Q: A lone aspartate carries the only side-chain charge in this site on a PEP-CTERM protein-sorting domain-containing protein from Betaproteobacteria. What suits such a surface? The binder is a nanobody.

Target: MVKLSKKTLLAAALGLAAWGSALAQATVSLSATPNPVNVGSTVQVSVNISGALDLYAYQFSLLFNPAVLQATGSSDGSFLSGGGTVFFVPGAIDNTAGSINFTAASLLGLLPGVDGSGTLATLNFNVTGFGTSALNFADGVLVNSELGDLPAQFVDGAVQAVPEPGTWLMLGLGLAAVAGAARRRSAA

Starting binder: QVQLQESGGGLVAAGGSLRLSCAASGNIRDLGLVGWYRQAPGKERELVASIIYNRLIYYADSVKGRFTISRDNAKNTVYLAMASLKPEDTAVYYCAATDDLEKVEYFESAEGYDYWGQGTQVTVSS

A model of the two together, with the target as the first chain:
Amino acid sequence: MVKLSKKTLLAAALGLAAWGSALAQATVSLSATPNPVNVGSTVQVSVNISGALDLYAYQFSLLFNPAVLQATGSSDGSFLSGGGTVFFVPGAIDNTAGSINFTAASLLGLLPGVDGSGTLATLNFNVTGFGTSALNFADGVLVNSELGDLPAQFVDGAVQAVPEPGTWLMLGLGLAAVAGAARRRSAA
Amino acid sequence: QVQLQESGGGLVAAGGSLRLSCAASGNIRDLGLVGWYRQAPGKERELVASIIYNRLIYYADSVKGRFTISRDNAKNTVYLAMASLKPEDTAVYYCAATDDLEKVEYFESAEGYDYWGQGTQVTVSS
Repeated sequence: MVKLSKKTLLAAALGLAAWGSALAQATVSLSATPNPVNVGSTVQVSVNISGALDLYAYQFSLLFNPAVLQATGSSDGSFLSGGGTVFFVPGAIDNTAGSINFTAASLLGLLPGVDGSGTLATLNFNVTGFGTSALNFADGVLVNSELGDLPAQFVDGAVQAVPEPGTWLMLGLGLAAVAGAARRRSAA
Repeated sequence: QVQLQESGGGLVAAGGSLRLSCAASGNIRDLGLVGWYRQAPGKERELVASIIYNRLIYYADSVKGRFTISRDNAKNTVYLAMASLKPEDTAVYYCAATDDLEKVEYFESAEGYDYWGQGTQVTVSS
């Protein structure tokens, strides 16, 4: 799967040089709730859009650290449904490689696309390990009602997985008890 | 009526590569859904890969990472590049399409496709 790697951005970066039309670029971003999140619980990642003009369909893949997160599913958001009936294709989950591939949705029929800001999709994870998981977009595309590409910036994110608060407290109490016992022996 | 014609099939050793082509008689930009199906002897046709709205891409789990669907509008052709071929990839491969945007939601089912090619045989030897 060499195409996952360093060549993927060419089409998305077409207008790196000063294309005047790039002024109307939509931004697709990620927000995770909760973040930080406790190991052993779940996190929901919203895939959000802002600055959309005539959005008819989208597709993206998302990469994550499978040592920290395990994907459990995806569902459509409310942004496209504001324009009409939507079909949604959940992304294919690969929890070994750490990816959710080809999440997509589209309006159905001859409808105008949707303008504005909102949530495209939600992605759900179990949190199974400590640390940071990057959330990296791959193969993202936005399509207008004339079935042409829309300019887009896909902005990566991250999730911080931490021990449950009670676990931190019990570890701290245990360390303090050991330190106190050692000090009392020395003073005696 | 849209006519689809596959080519590029043949015999190849396991681990080898082939590229299938599907030439369309109409403008492929007007086909809201184009896909590749395959049918092994005694099996039902199964979806291999699709392009939806000329841009959105779907792959079946069995071929993900090994096969690549693409299109060339100038040549009015859709391709299926197949790498790391296995004996279980042996089948007749069909190009299929529809120009009906209301059928696009059925892209995973053969019923979502109105036009079918004649098929091209791919045989992978061990």

A: All structures and binding effects here are computed, not measured. Each candidate is compared with the template, the best design so far. Replacements are always in the binder, and numbering runs sequentially along each chain, with no antibody scheme.

Q: Does Leu101→Arg, in CDR3, strengthen or weaken the complex?

A: It is predicted to strengthen it, and this candidate becomes the template. Leucine only grazes target Leu110 and Leu147. Arginine rests against both and Gly109, and hydrogen-bonds to target Tyr56 and the Ser145 backbone. Its long stem and branched polar tip probably suit this mix of greasy and polar groups.

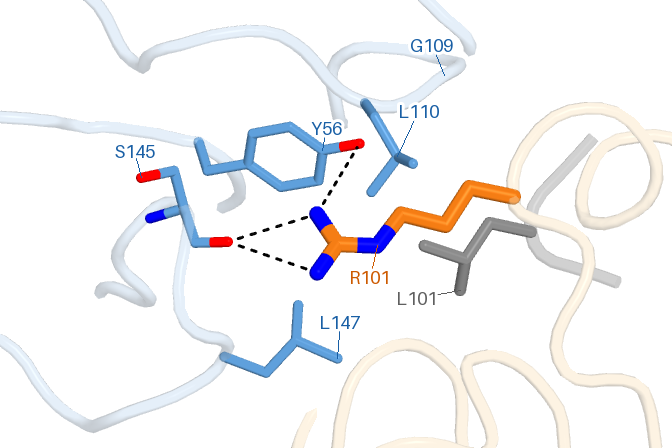
Leu101→Arg near target Tyr56, Ser145 and Leu147, with the old side chain gray, the new one orange and target residues blue. The close-ups each come from a single predicted structure, whose polar contacts are dashed; the text follows the consensus of the predictions, so the two can differ.

Q: Might Leu56→Trp, in CDR2, be expected to bind more poorly?

A: Yes, far poorer binding is expected. Leucine lies against target Ala57, Tyr58, Gln59 and Ala104. Tryptophan trades Tyr58 and Gln59 for Phe87, Ser106 and Val143, while binder Ile57 loses its backbone hydrogen bond to target Gln59. The bulky ring seems to displace the loop.

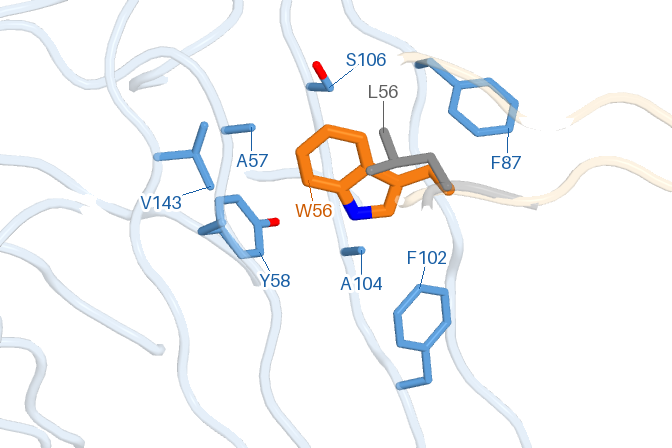
Leu56→Trp near target Ala57, Phe87 and Ser106, with the old binder overlaid on the new pose.

Q: Verdict on Leu56→Tyr?

A: Strongly detrimental in the predictions. No reliable binding arrangement emerges, so there are no new contacts to interpret. A rigid, hydroxyl-tipped ring may fit leucine's space badly.

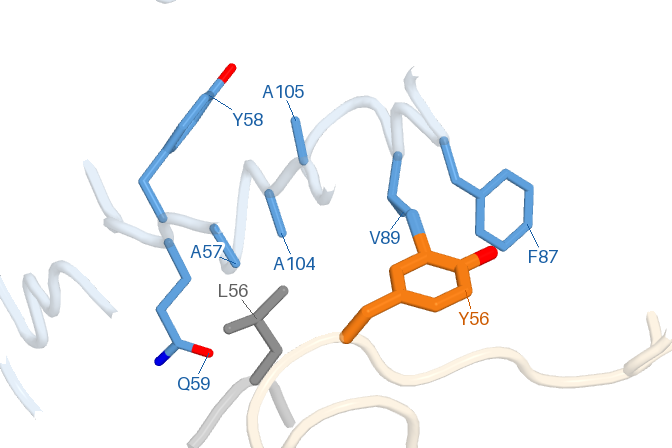
Leu56→Tyr with target Ala57, Tyr58 and Gln59.

Q: Is it true, as my colleague thinks, that Arg29→Gln in CDR1 binds more poorly than the template?

A: No, predicted binding is comparable, and the template keeps arginine. Either side chain merely brushes target Leu147, which may be why removing the charge matters little.

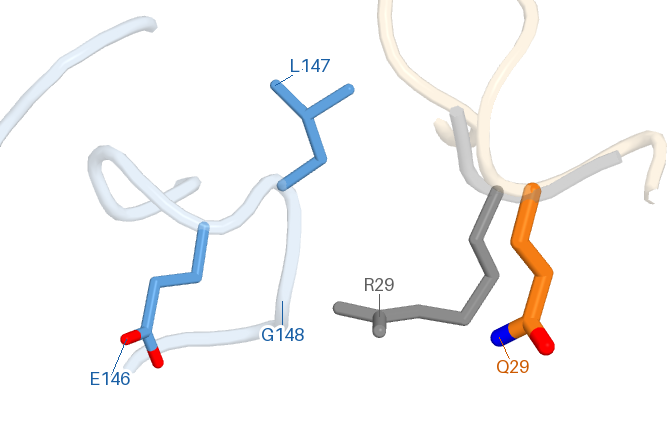
Arg29→Gln beside target Glu146, Leu147 and Gly148.

Q: If we introduce Arg55→Tyr in CDR2, should we expect improvement?

A: No, expect a steep decline. Arginine lies along target Val141 and Val143 and forms a salt bridge with Asp149, that lone aspartate. Tyrosine keeps Val141 and hydrogen-bonds to Asp149, but gives up Val143 and the charge pairing. A neutral hydroxyl is apparently a poor substitute.

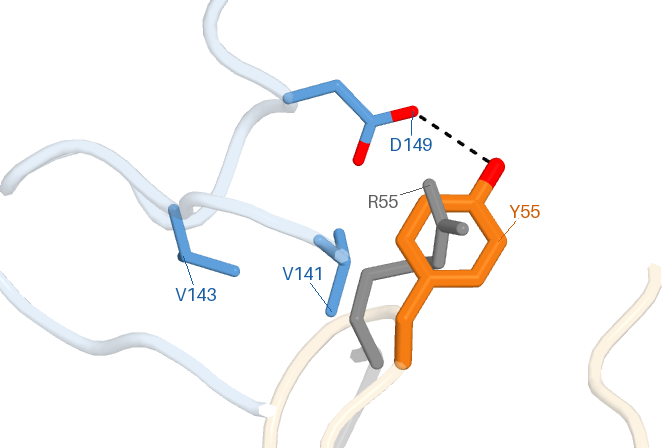
Arg55→Tyr with target Val141, Val143 and Asp149.

Q: Does Arg101→Lys bring about stronger binding than the template's?

A: No, modelled binding weakens greatly. Lysine still reaches target Leu147 and the Ser145 backbone, but loses the Tyr56 hydrogen bond and contact with Gly109 and Leu110. Positive charge alone seems insufficient; arginine's broad tip can bridge more widely spaced partners.

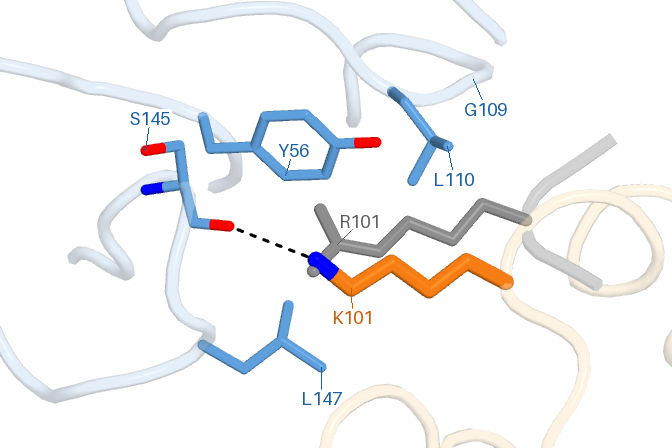
Arg101→Lys with target Tyr56, Ser145 and Leu147.

Q: Does Leu56→Asn strengthen or weaken the complex?

A: It is predicted to weaken it severely, leaving no dependable placement on the target. Asparagine is near leucine in size but polar, so burying it against target Ala57 and Tyr58 may cost more than it returns.

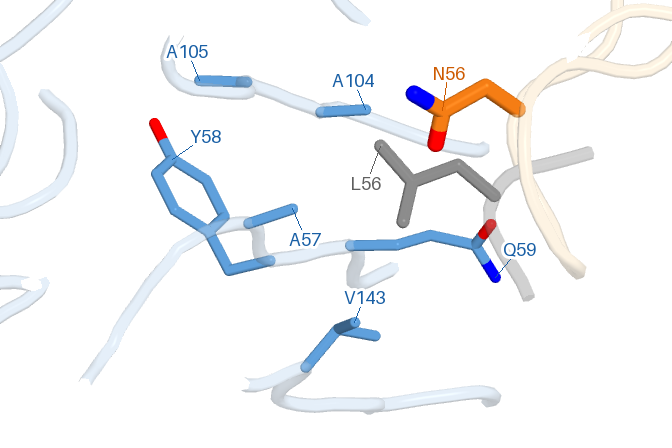
Leu56→Asn with target Ala57, Tyr58 and Gln59.

Q: Might Glu105→Asp, in CDR3, bind more poorly?

A: Yes, much poorer binding is expected. Glutamate touches target Phe87 and Leu108. The shorter aspartate keeps Leu108, loses Phe87 and hydrogen-bonds to the Gly109 backbone, while contacts shift in both CDR2 and CDR3. Since charge is unchanged, reach may matter, but the contacts give no clear cause.

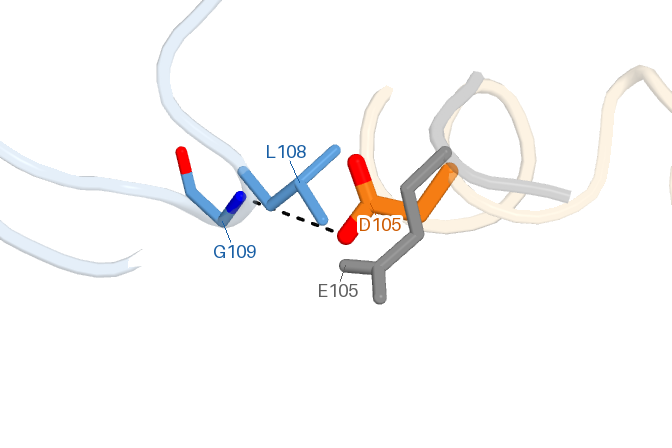
Glu105→Asp near target Leu108 and Gly109, with the old binder overlaid on the new pose.

Q: Verdict on Arg101→Met?

A: Highly detrimental, as computed. Methionine touches target Tyr56 and Leu147 but makes neither of arginine's hydrogen bonds and misses Gly109 and Leu110. Together with lysine, this suggests the position needs both reach and several hydrogen-bond donors.

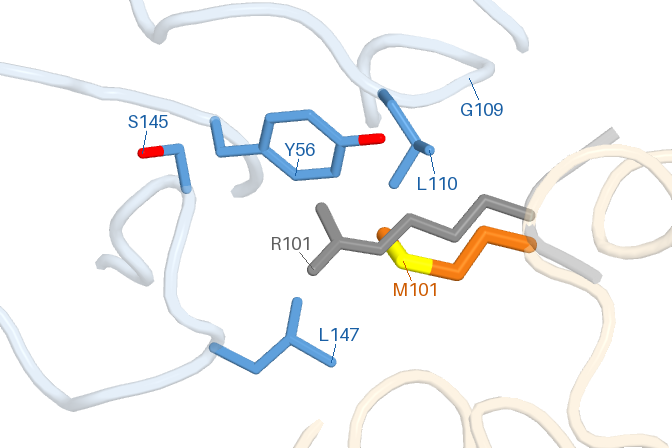
Arg101→Met with target Tyr56, Leu110 and Leu147.

Q: My colleague thinks Asn54→Arg, in CDR2, binds more poorly than the template. Is that true?

A: No, it is predicted to bind more strongly, and Arg54 joins Arg101 in the template. Arginine preserves asparagine's hydrogen bond to the backbone of target Leu147 and also lies against that residue, a plausible benefit of its longer stem. Binder Ile57 now meets target Phe102, and binder Glu102 meets target Leu110.

Binder Tyr53 switches its hydrogen bond from the target's Leu107 backbone to Ser106, and binder Glu105 leaves target Phe87. The Asp105 candidate also loses those Leu107 and Phe87 contacts, so they alone are unlikely to explain its decline.

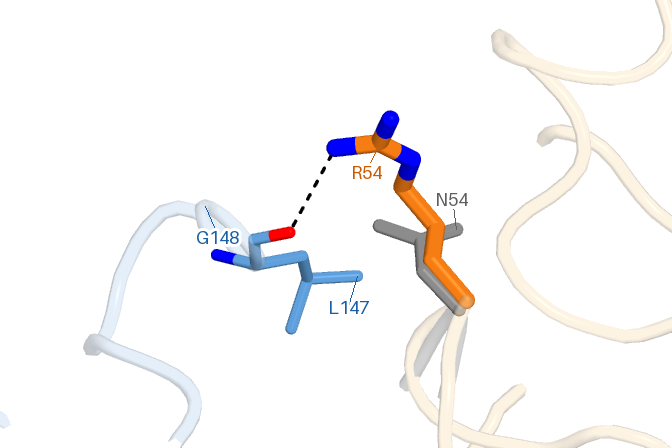
Asn54→Arg beside target Leu147 and Gly148.

Q: If we introduce Leu56→Asn into this template, should we expect improvement?

A: No, expect another large decline. Again the binder cannot be placed with confidence. Arg54 apparently cannot make up for losing leucine's nonpolar fit against the target strand.

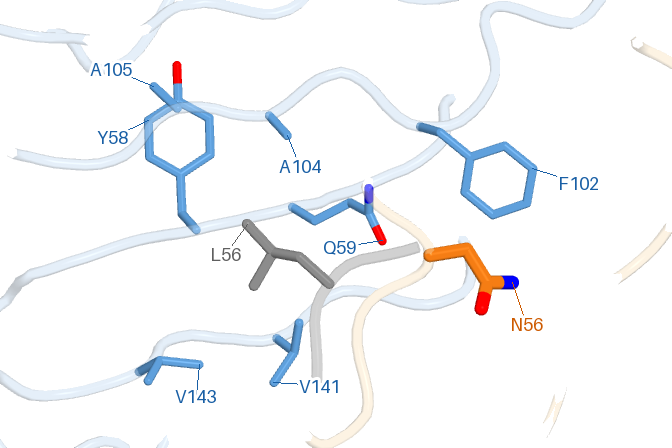
Leu56→Asn near target Tyr58, Gln59 and Ala104, with the variant overlaid on the earlier design's pose.

Q: Does Tyr53→Val, in CDR2, bring about stronger binding?

A: No, predicted binding falls sharply. Tyrosine spans target Tyr56, Ser106 and Leu147 and hydrogen-bonds to Ser106. Valine retains only Leu147. Binder Arg54 also loses its hydrogen bond, and Arg101 its packing against target Tyr56, although CDR3 gains contacts elsewhere. The ring may help position its neighbours.

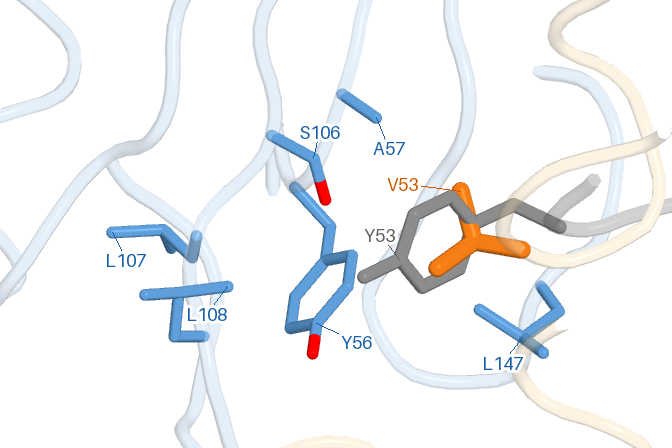
Tyr53→Val with target Tyr56, Ser106 and Leu147.

Q: Does Glu105→Trp strengthen or weaken the complex?

A: It greatly weakens the modelled complex. In this template, glutamate touches target Leu108 and hydrogen-bonds to the Gly109 backbone. Tryptophan instead covers target Phe87, Val89, Ala104 and Ser106, hydrogen-bonding to the last. Meanwhile binder Tyr53, Arg55 and Leu56 each lose a contact. The new packing may come at the expense of CDR2's fit.

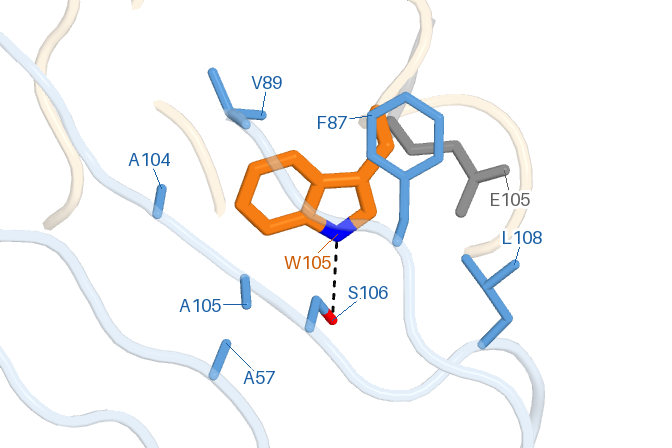
Glu105→Trp near target Phe87, Val89 and Ser106, with the old binder overlaid on the new pose.

Q: Might Leu56→Ile be expected to bind more poorly?

A: No, predicted binding is similar, and the template keeps leucine. Both isomers sit against target Ala57, Tyr58 and Gln59, consistent with a preference for a medium-sized aliphatic side chain.

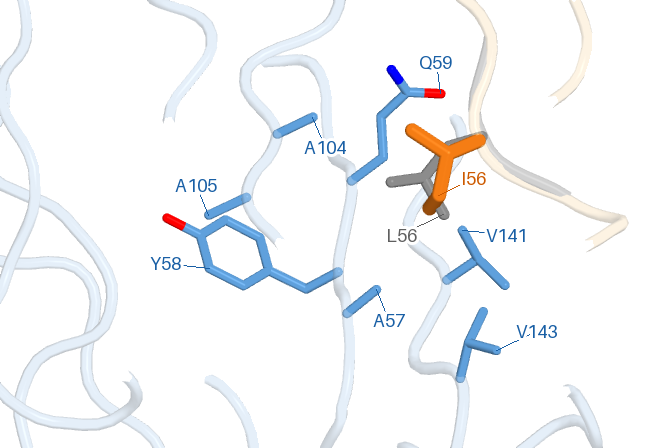
Leu56→Ile with target Ala57, Tyr58 and Gln59.

Q: Verdict on Phe107→Met, in CDR3?

A: Detrimental in the predictions, though less so than the other setbacks. Both residues touch target Phe87, but flexible methionine may match that ring less well than another aromatic does. Binder Glu105 also loses its hydrogen bond to target Gly109.

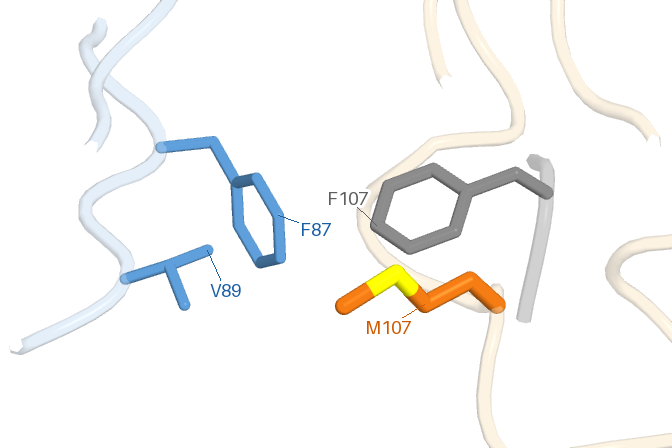
Phe107→Met beside target Phe87 and Val89.

Q: Which design comes out best overall?

A: The one carrying Asn54→Arg/Leu101→Arg. It is predicted to be far better than the starting binder, with a confidently modelled interface.

Final binder: QVQLQESGGGLVAAGGSLRLSCAASGNIRDLGLVGWYRQAPGKERELVASIIYRRLIYYADSVKGRFTISRDNAKNTVYLAMASLKPEDTAVYYCAATDDREKVEYFESAEGYDYWGQGTQVTVSS

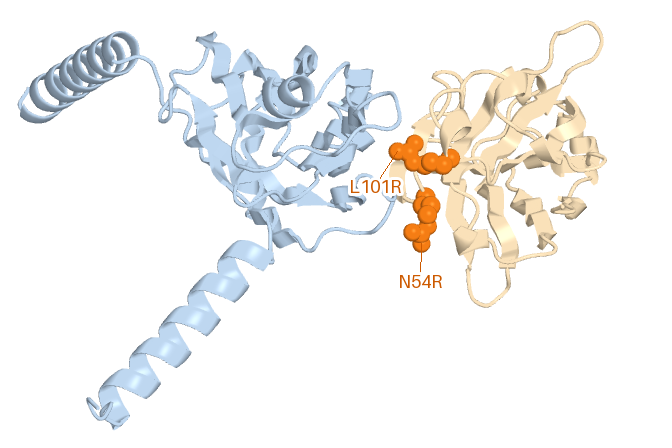
The whole final complex, with the target pale blue, the binder pale orange and the Arg54 and Arg101 side chains as orange spheres.

Q: What does this target want from a binder?

A: The predictions favor an interface carried by CDR2 and CDR3. In CDR2, they favor tyrosine at 53 for its ring and hydroxyl, arginine at 54 against target Leu147, arginine at 55 paired with target Asp149, and leucine or isoleucine at 56, beside the backbone hydrogen bond to target Gln59. In CDR3, they favor arginine at 101 bridging target Tyr56 and Ser145, glutamate at 105 by target Leu108, and phenylalanine at 107 against target Phe87. Arginine appears useful even on uncharged patches, where it can both pack and hydrogen-bond.

They disfavor large aromatics or a polar amide at binder position 56, a small residue at 53, and losing the charge pair at 55. They also argue against tryptophan at 105 despite its broad contact, and against seemingly mild swaps: lysine at 101, aspartate at 105, and methionine at 101 or 107.